# Nanobody variants against a histidine triad protein

The target is a histidine triad (HIT) protein from Pseudomonadota.

Target sequence: MSQNHAFRLDPRLEADGPAVGDLPLCHVRLVDDARFFWVVMVPRRADMVEIIDLPFADRLHLIEEIAVVSSAVKASSDCAKLNVAALGNVVSQLHLHVVGREPDDAAWPGPVFGAGTREPLAAAERDKRLAALRTCLAIL

Starting nanobody, numbered sequentially rather than by an antibody scheme: EVQLVESGGGLVQPGRSLTLSCAASGFTISGYSLGWYRQAPGKQRELVAAIILDVTNYADSVKGRFTISRDNAKNSIYLQMNSLRPEDTALYYCAAVDIKKIKKYWGQGTQVTVSS

Backbone model:
């Protein structure tokens, strides 16, 4: 009870795309942009802005969950490269991006942040990505 | 060829304990994400406990009472269920996920009934 009512997802992260589900530490979302296979992870701890704000045990747990999510993204997208980043200049709530990259994608070799215009996922492709991620992450 | 076979279910009184076992064959569990799920009559299947890259996750309703574990040498997965309650009554399924192939394998299930 107290744990749930203390953490609240920033509405801007919620607006970026649909929920995949929860790992033990992180809430996981798919970013609604067809140009990239793009996932966001949000540690479910109140008032976290920077990685160093997390208690030591949670920092260790976060890196393990980044590894799990990275594996799921790589398997689901068959991408050539992964990008893992934390950027909080617009949304300060601590969140981690895991993005599958290809040498011919819309932003290569630059980062996806601020690149071009997002293209909404078609419902079929969105559902396919969600199903693949949920299978890999053992989320019903 | 790939099989998960659950055992250890049964009828048990409230407050007692059971251990469920899941024997895997046709693959080696050490590289897989592993889980126990349950489905009560008229309800959706729900996650009970999982091991994902050595990180365990438990449903809130079982945390502190249930423990998931694995024995790689026996290629087996276990669920220790303590302090059983009538609401734990369900068909319990073992599952394994091959992340690289995006493939989930299910067992047939073992019934647990908690009743006076």
């Amino acid at each position: 009870m107290s744990q749930n009512h203390a953490f609240r997802l920033d509405p801007r992260l919620e607006a970026d795309g649909p929920a995949v589900g929860d790992l033990p530490l992180c809430h996981v979302r798919l970013v609604d942009d067809a140009r990239f296979f793009w996932v966001v992870m949000v540690p479910r701890r109140a008032d976290m802005v920077e990685i160093i704000d997390l208690p030591f045990a949670d920092r260790l747990h976060l890196i393990e969950e980044i590894a799990v999510v990275s594996s799921a993204v790589k398997a689901s997208s068959d991408c050539a490269k992964l990008n893992v980043a934390a950027l909080g200049n617009v949304v300060s709530q601590l969140h981690l991006h895991v993005v599958g990259r290809e040498p011919d994608d819309a932003a290569w070799p630059g980062p996806v942040f601020g690149a071009g215009t997002r293209e909404p996922l078609a419902a079929a492709e969105r559902d396919k990505r969600l199903a693949a991620l949920r299978t890999c992450l053992a989320i019903l | 060829e790939v099989q998960l076979v659950e055992s250890g279910g049964g009828l048990v009184q409230p407050g007692r304990s059971l251990t469920l076992s899941c024997a895997a064959s046709g693959f080696t569990i050490s590289g897989y994400s592993l889980g126990w799920y349950r489905q009560a009559p008229g309800k959706q299947r729900e996650l009970v406990a999982a091991i994902i890259l050595d990180v365990t996750n438990y449903a809130d309703s079982v945390k502190g009472r249930f423990t998931i574990s694995r024995d790689n040498a026996k290629n087996s997965i276990y669920l220790q269920m303590n302090s059983l309650r009538p609401e734990d009554t369900a068909l319990y399924y073992c599952a394994a996920v091959d992340i690289k192939k995006i493939k989930k394998y299910w067992g047939q299930g073992t019934q647990v009934t908690v009743s006076s």

All structures and binding outcomes here are computed predictions, with no experiments behind them.

## CDR2, CDR3 and the target's helices

Q: In round 1, is the interaction with the target likely to be reinforced by I52K and K100W?

A: No, it is likely to be greatly undermined. In the starting design, I52 in CDR2 rests against the target's V68, L137 and A138, while K100 in CDR3 makes no lasting contact. The variant cannot be placed reliably on the target. Burying a charged lysine in that nonpolar patch is a plausible cause, though K100W may contribute. The starting design remains the current lead.

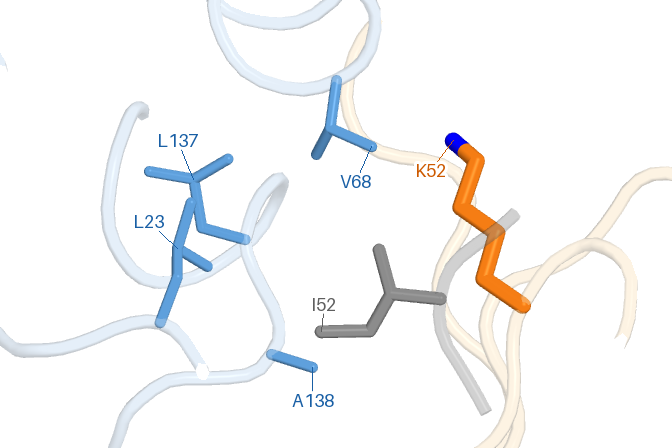
I52K overlaid on the earlier pose, with the old side chain gray, the new one orange, and target residues L23, V68, L137 and A138 blue. These views use one predicted model apiece and draw its polar contacts as dashes; the text follows the consensus of the predictions, so the two can differ.

Q: Up, down or flat: how does I102L affect binding in round 2?

A: Down, by prediction. I102 in CDR3 nestles among the target's helical residues S76, A132, T135 and C136. Leucine is just as large and similarly nonpolar but branches farther from the backbone, and with it no dependable binding mode emerges. This suggests the site is sensitive to shape. Isoleucine stays.

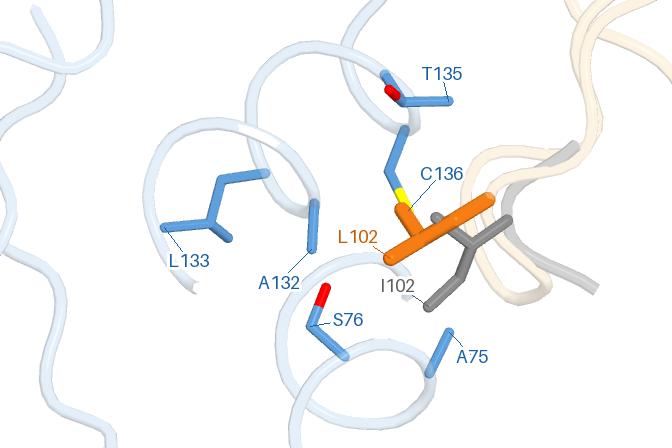
I102L overlaid on the earlier pose, near target residues including S76, A132, T135 and C136.

Q: In round 3, does I102W render the nanobody less effective at binding?

A: Yes, it is predicted to be far less effective. The model finds no convincing arrangement, so there are no new contacts to inspect. Tryptophan's rigid double ring probably cannot fit where isoleucine sits between the target's S76 and C136. The mutation is dropped.

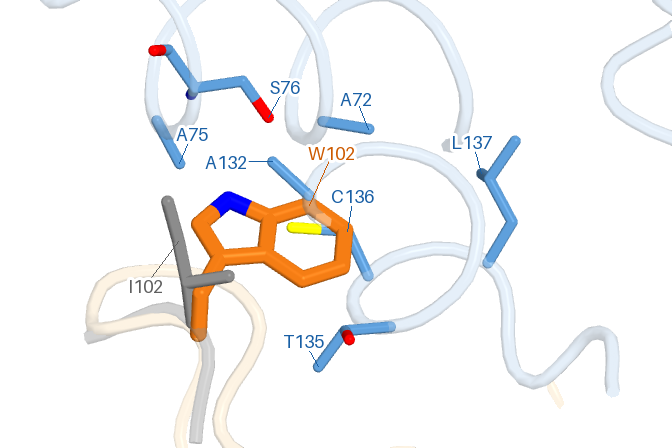
I102W overlaid on the earlier pose, among target residues including A72, A75, S76, A132 and C136.

Q: Is binding gained or reduced with D54R in round 4?

A: Gained, by a large predicted margin. D54 in CDR2 has no steady partner, whereas R54 lies against the target's E64. Replacing a negative charge with a positive one near a glutamate plausibly turns repulsion into attraction, although no salt bridge is assigned. Nearby, the binder's V55 now meets target E65, and its N57 hydrogen-bonds to the backbone of target D22. This variant becomes the current lead.

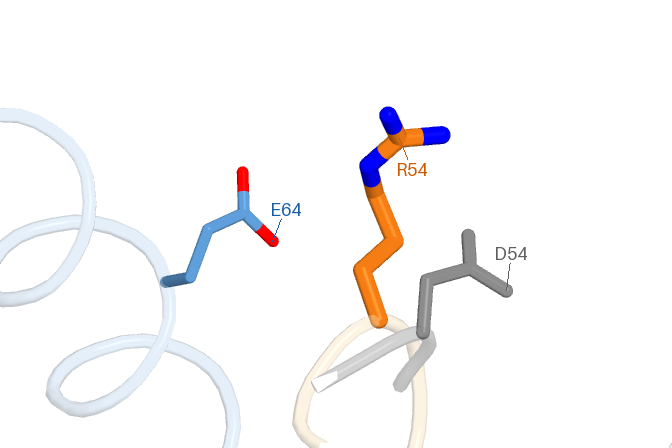
D54R beside the target's E64.

## CDR1 and the neighbouring loops

Q: In round 5, do I29F, L34S, R54D and I102M together leave binding intact?

A: No, they severely impair predicted binding, and the nanobody sits differently on the target. In CDR1, position 29 stays out of contact, while S34 only grazes target I139. R54D gives up the contact with target E64, and M102 reaches target A131 instead of filling isoleucine's site. Reversing round 4 probably explains part of the loss, but the effects cannot be separated. None of these mutations is kept.

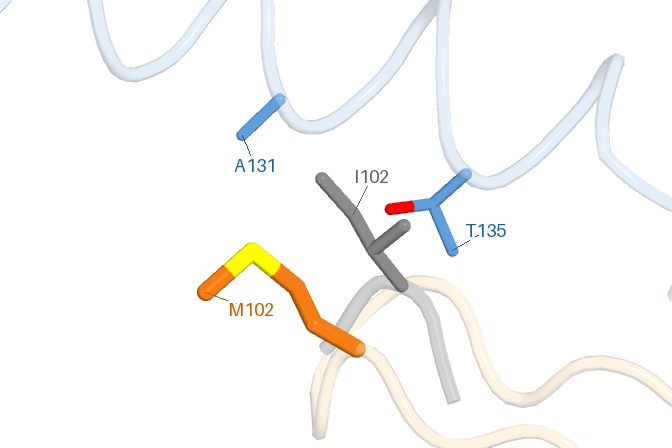
I102M near target residues A131 and T135, with the old binder overlaid on the new pose.

Q: Gain, loss or no change from S30D in round 6?

A: Essentially no change is predicted. Neither serine nor aspartate at this CDR1 position holds a contact with the target, so the added charge probably faces solvent. The current lead keeps S30.

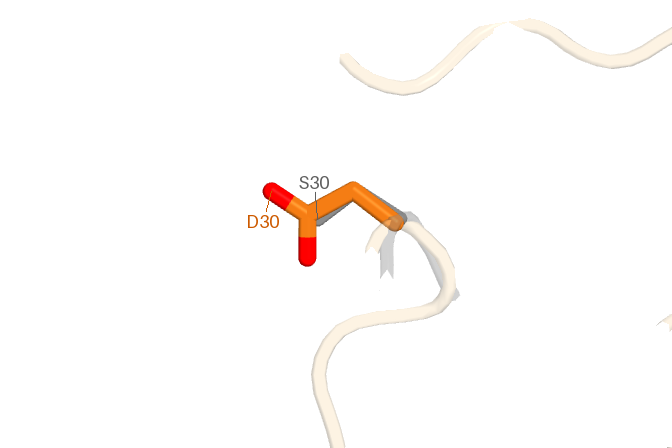
S30D, with no target residue close enough to be drawn.

Q: In round 7, are S33N and K104R likely to reinforce the interaction?

A: Yes, it is likely reinforced. Neither original residue engages the target steadily. Now N33 in CDR1 hydrogen-bonds to the backbone of target C136, while R104 in CDR3 bonds to the backbone of target R134 and leans on T135. Amide and guanidinium groups suit the exposed carbonyls typical of a helix end, so either mutation could help.

Elsewhere, the binder's Y37 gains a hydrogen bond to the backbone of target A138 as I52 loses touch with that residue, and contact with target A75 passes from I102 to I99. Both mutations join the current lead.

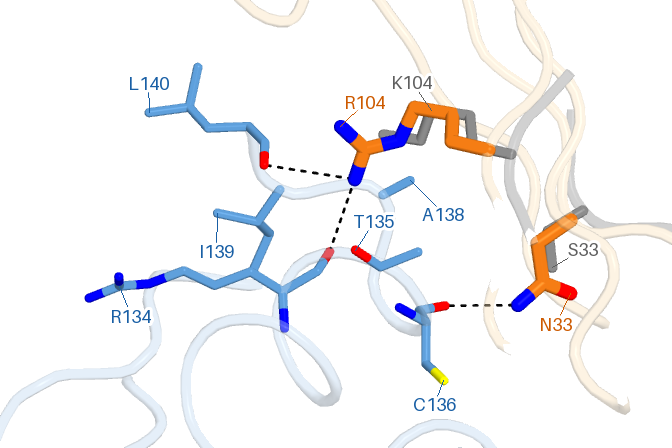
K104R and S33N with target residues R134, T135, C136, A138, I139 and L140.

Q: Up, down or flat: where does Y32R take binding in round 8?

A: Down, in the prediction. Neither side chain at this CDR1 position makes a stable target contact, and the binder's I52 even regains target A138. The contacts do not explain the decline. Y32 is retained.

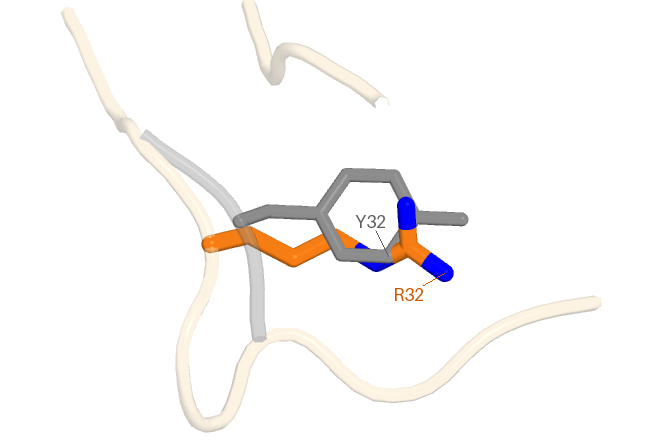
Y32R, with no target residue near enough to appear.

## The surface around the target's V68 and C-terminal stretch

Q: Does I52D make the nanobody less effective at binding in round 9?

A: Yes, it is expected to be much less effective. I52 covers the target's V68 and L137, and with aspartate there the model settles on no trustworthy complex. A carboxylate is costly to strip of water, and these hydrocarbon side chains offer nothing in return. That probably explains the loss and fits the result with lysine in round 1. The current lead stands.

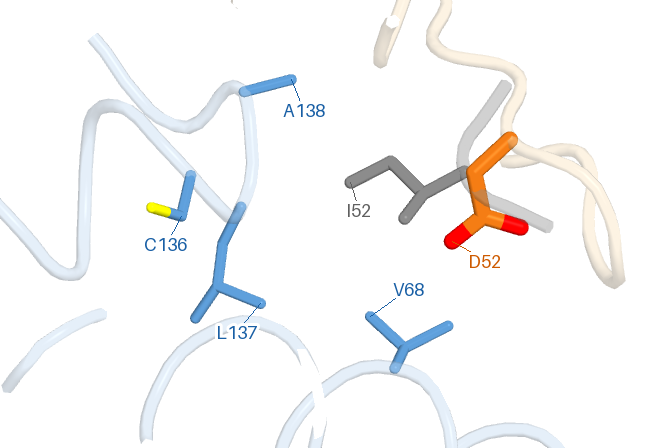
I52D overlaid on the earlier pose, facing target residues V68, C136, L137 and A138.

Q: In round 10, is binding gained or reduced with G31S, R54D, I102L and R104K?

A: Sharply reduced, as modelled, with no reliable placement. G31 has no steady contact to lose, but R54 meets target E64, I102 fills the site beside target S76, and R104 bonds to the backbone of target R134. Rounds 2 and 4 make L102 and D54 the likeliest culprits, though this combination isolates neither. All four mutations are discarded.

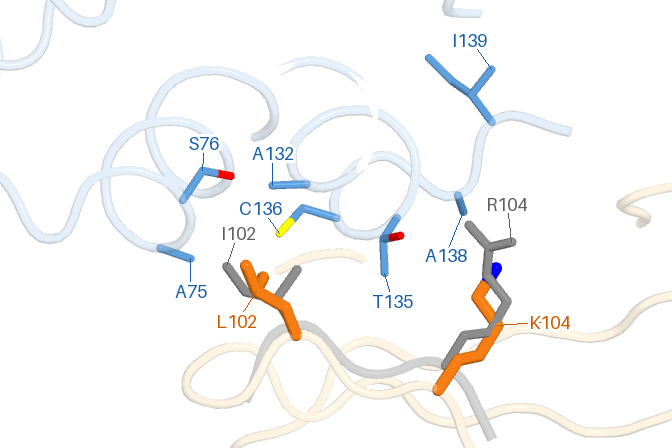
I102L and R104K with target residues including S76, A132, T135, C136 and I139.

Q: Does the round 11 set of A50I, V55I, I99F and R104F leave binding intact?

A: No, it is predicted to impair binding heavily. I50 presses on target A138, which alanine only brushes. I55 trades target V68 for H61, and F99 adds target S71. F104 lies against target T135, A138 and L140 but cannot form arginine's hydrogen bond to R134.

The binder's N57 also loses its bond to target D22 and its contact with L23. The added bulk may nudge CDR2 out of position, at a cost that extra nonpolar contact does not repay. The set is not carried forward.

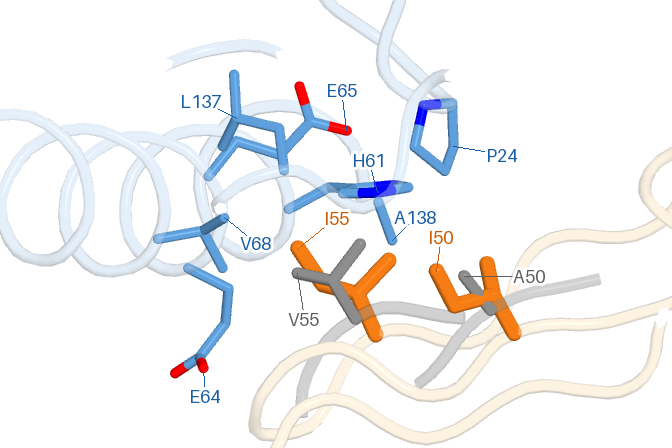
V55I and A50I with target residues including P24, H61, E64, E65, V68 and A138.

Q: Gain, loss or no change from R54N and R104T in round 12?

A: A large predicted loss. In the current lead, these arginines reach the target's E64 on one side and R134 and T135 on the other. The variant's position on the target is uncertain, but shorter, neutral side chains presumably lack the reach and charge to stand in for them. Both arginines stay.

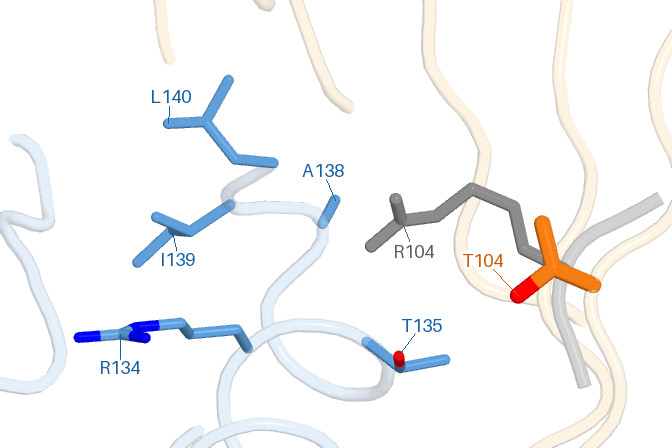
R104T overlaid on the earlier pose, near target residues R134, T135, A138, I139 and L140.

Q: In round 13, is the interaction likely to be reinforced by N57F, I99F, I102M and R104M?

A: No, it is likely to be badly undermined, and no credible bound arrangement appears. N57F and R104M remove side chains that hydrogen-bond to the target's backbone at D22 and R134. I99F and I102M reshape the nonpolar surface that meets target C136. Lost bonds and poorer fit could both contribute. The current lead is unchanged.

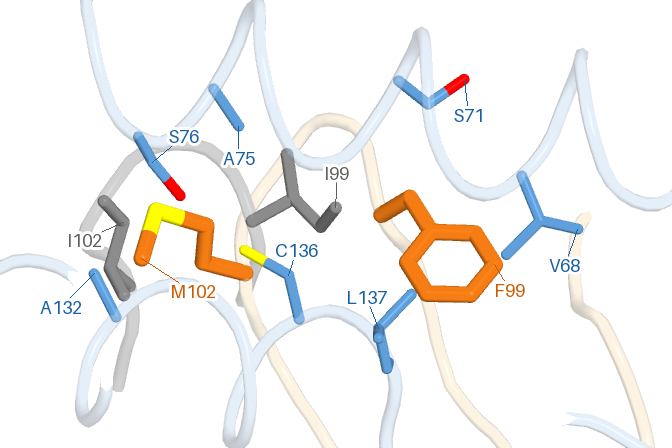
I102M and I99F with target residues including S71, A75, S76, A132 and C136.

Q: Up, down or flat: how do I52M, L53E, T56L and I99V affect binding in round 14?

A: Up, according to the model. In CDR2, M52 preserves the nonpolar contact with target V68 and L137. E53 gives up leucine's hold on target A67 and V68 and just skims S71, while L56, like threonine, hardly reaches target P24.

In CDR3, V99 keeps target C136 and exchanges A75 for S71. The smaller valine may make room for I102, which regains target A75. R104 loses its bond to target R134. No single mutation can be credited, and all four enter the current lead.

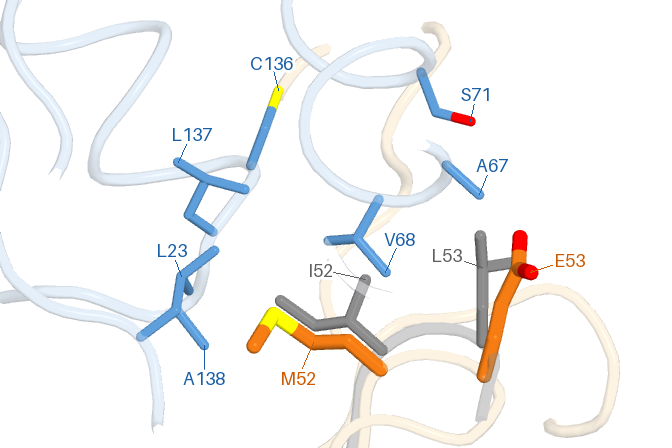
I52M and L53E with target residues including A67, V68, S71 and L137.

Q: In round 15, does R104F render the nanobody less effective at binding?

A: No, it is predicted to be about equally effective. In the current lead, R104 rests on target T135 and hydrogen-bonds to the backbone of I139. F104 forgoes the bond but spreads across target T135, A138 and L140, which may compensate. The binder's V97 gains target A138, and I102 loses target S76. This suggests that R104F alone does not explain round 11. The current lead keeps arginine.

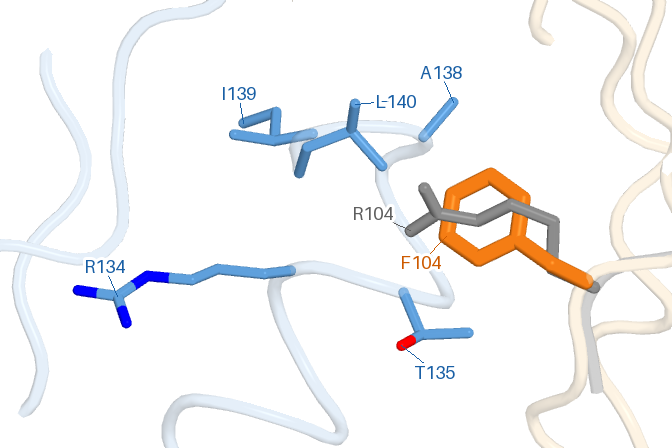
R104F with target residues R134, T135, A138, I139 and L140.

## The interface as a whole

The best design is the round 14 variant, with a confidently modelled interface and far better predicted binding than the start. It carries S33N, I52M, L53E, D54R, T56L, I99V and K104R.

Final sequence: EVQLVESGGGLVQPGRSLTLSCAASGFTISGYNLGWYRQAPGKQRELVAAIMERVLNYADSVKGRFTISRDNAKNSIYLQMNSLRPEDTALYYCAAVDVKKIKRYWGQGTQVTVSS

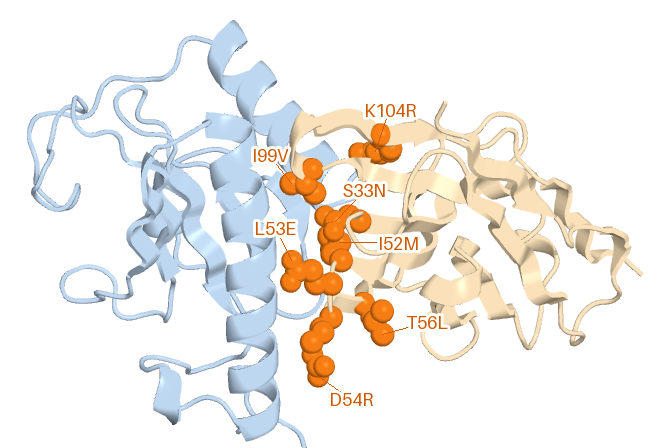
The final complex, with the target pale blue, the binder pale orange, and side chains that differ from the start as orange spheres.

The predictions favor a closely fitted nonpolar core. That means isoleucine at binder position 102, among the target's A75, S76, A132, T135 and C136, and isoleucine or methionine at 52, over target V68 and L137. The better designs also have a compact valine or isoleucine at 99 and valine at 55 and 97, while framework residues Y37, R45 and W106 gather around target L140 in the final complex.

Around that core, they favor arginine at 54, beside target E64, and side chains that hydrogen-bond to the target's backbone: N33 to C136, Y37 to A138 and N57 to D22, although none of those bonds is tested alone. Position 104 accepts either arginine or phenylalanine against target T135.

The changes to avoid, by these predictions, are a charge at 52, aspartate at 54, arginine at 32, and leucine or tryptophan at 102. Methionine at 102, phenylalanine at 99 or 57, and added bulk at 50 and 55 also call for caution, though they appear only in poorly ranked combinations.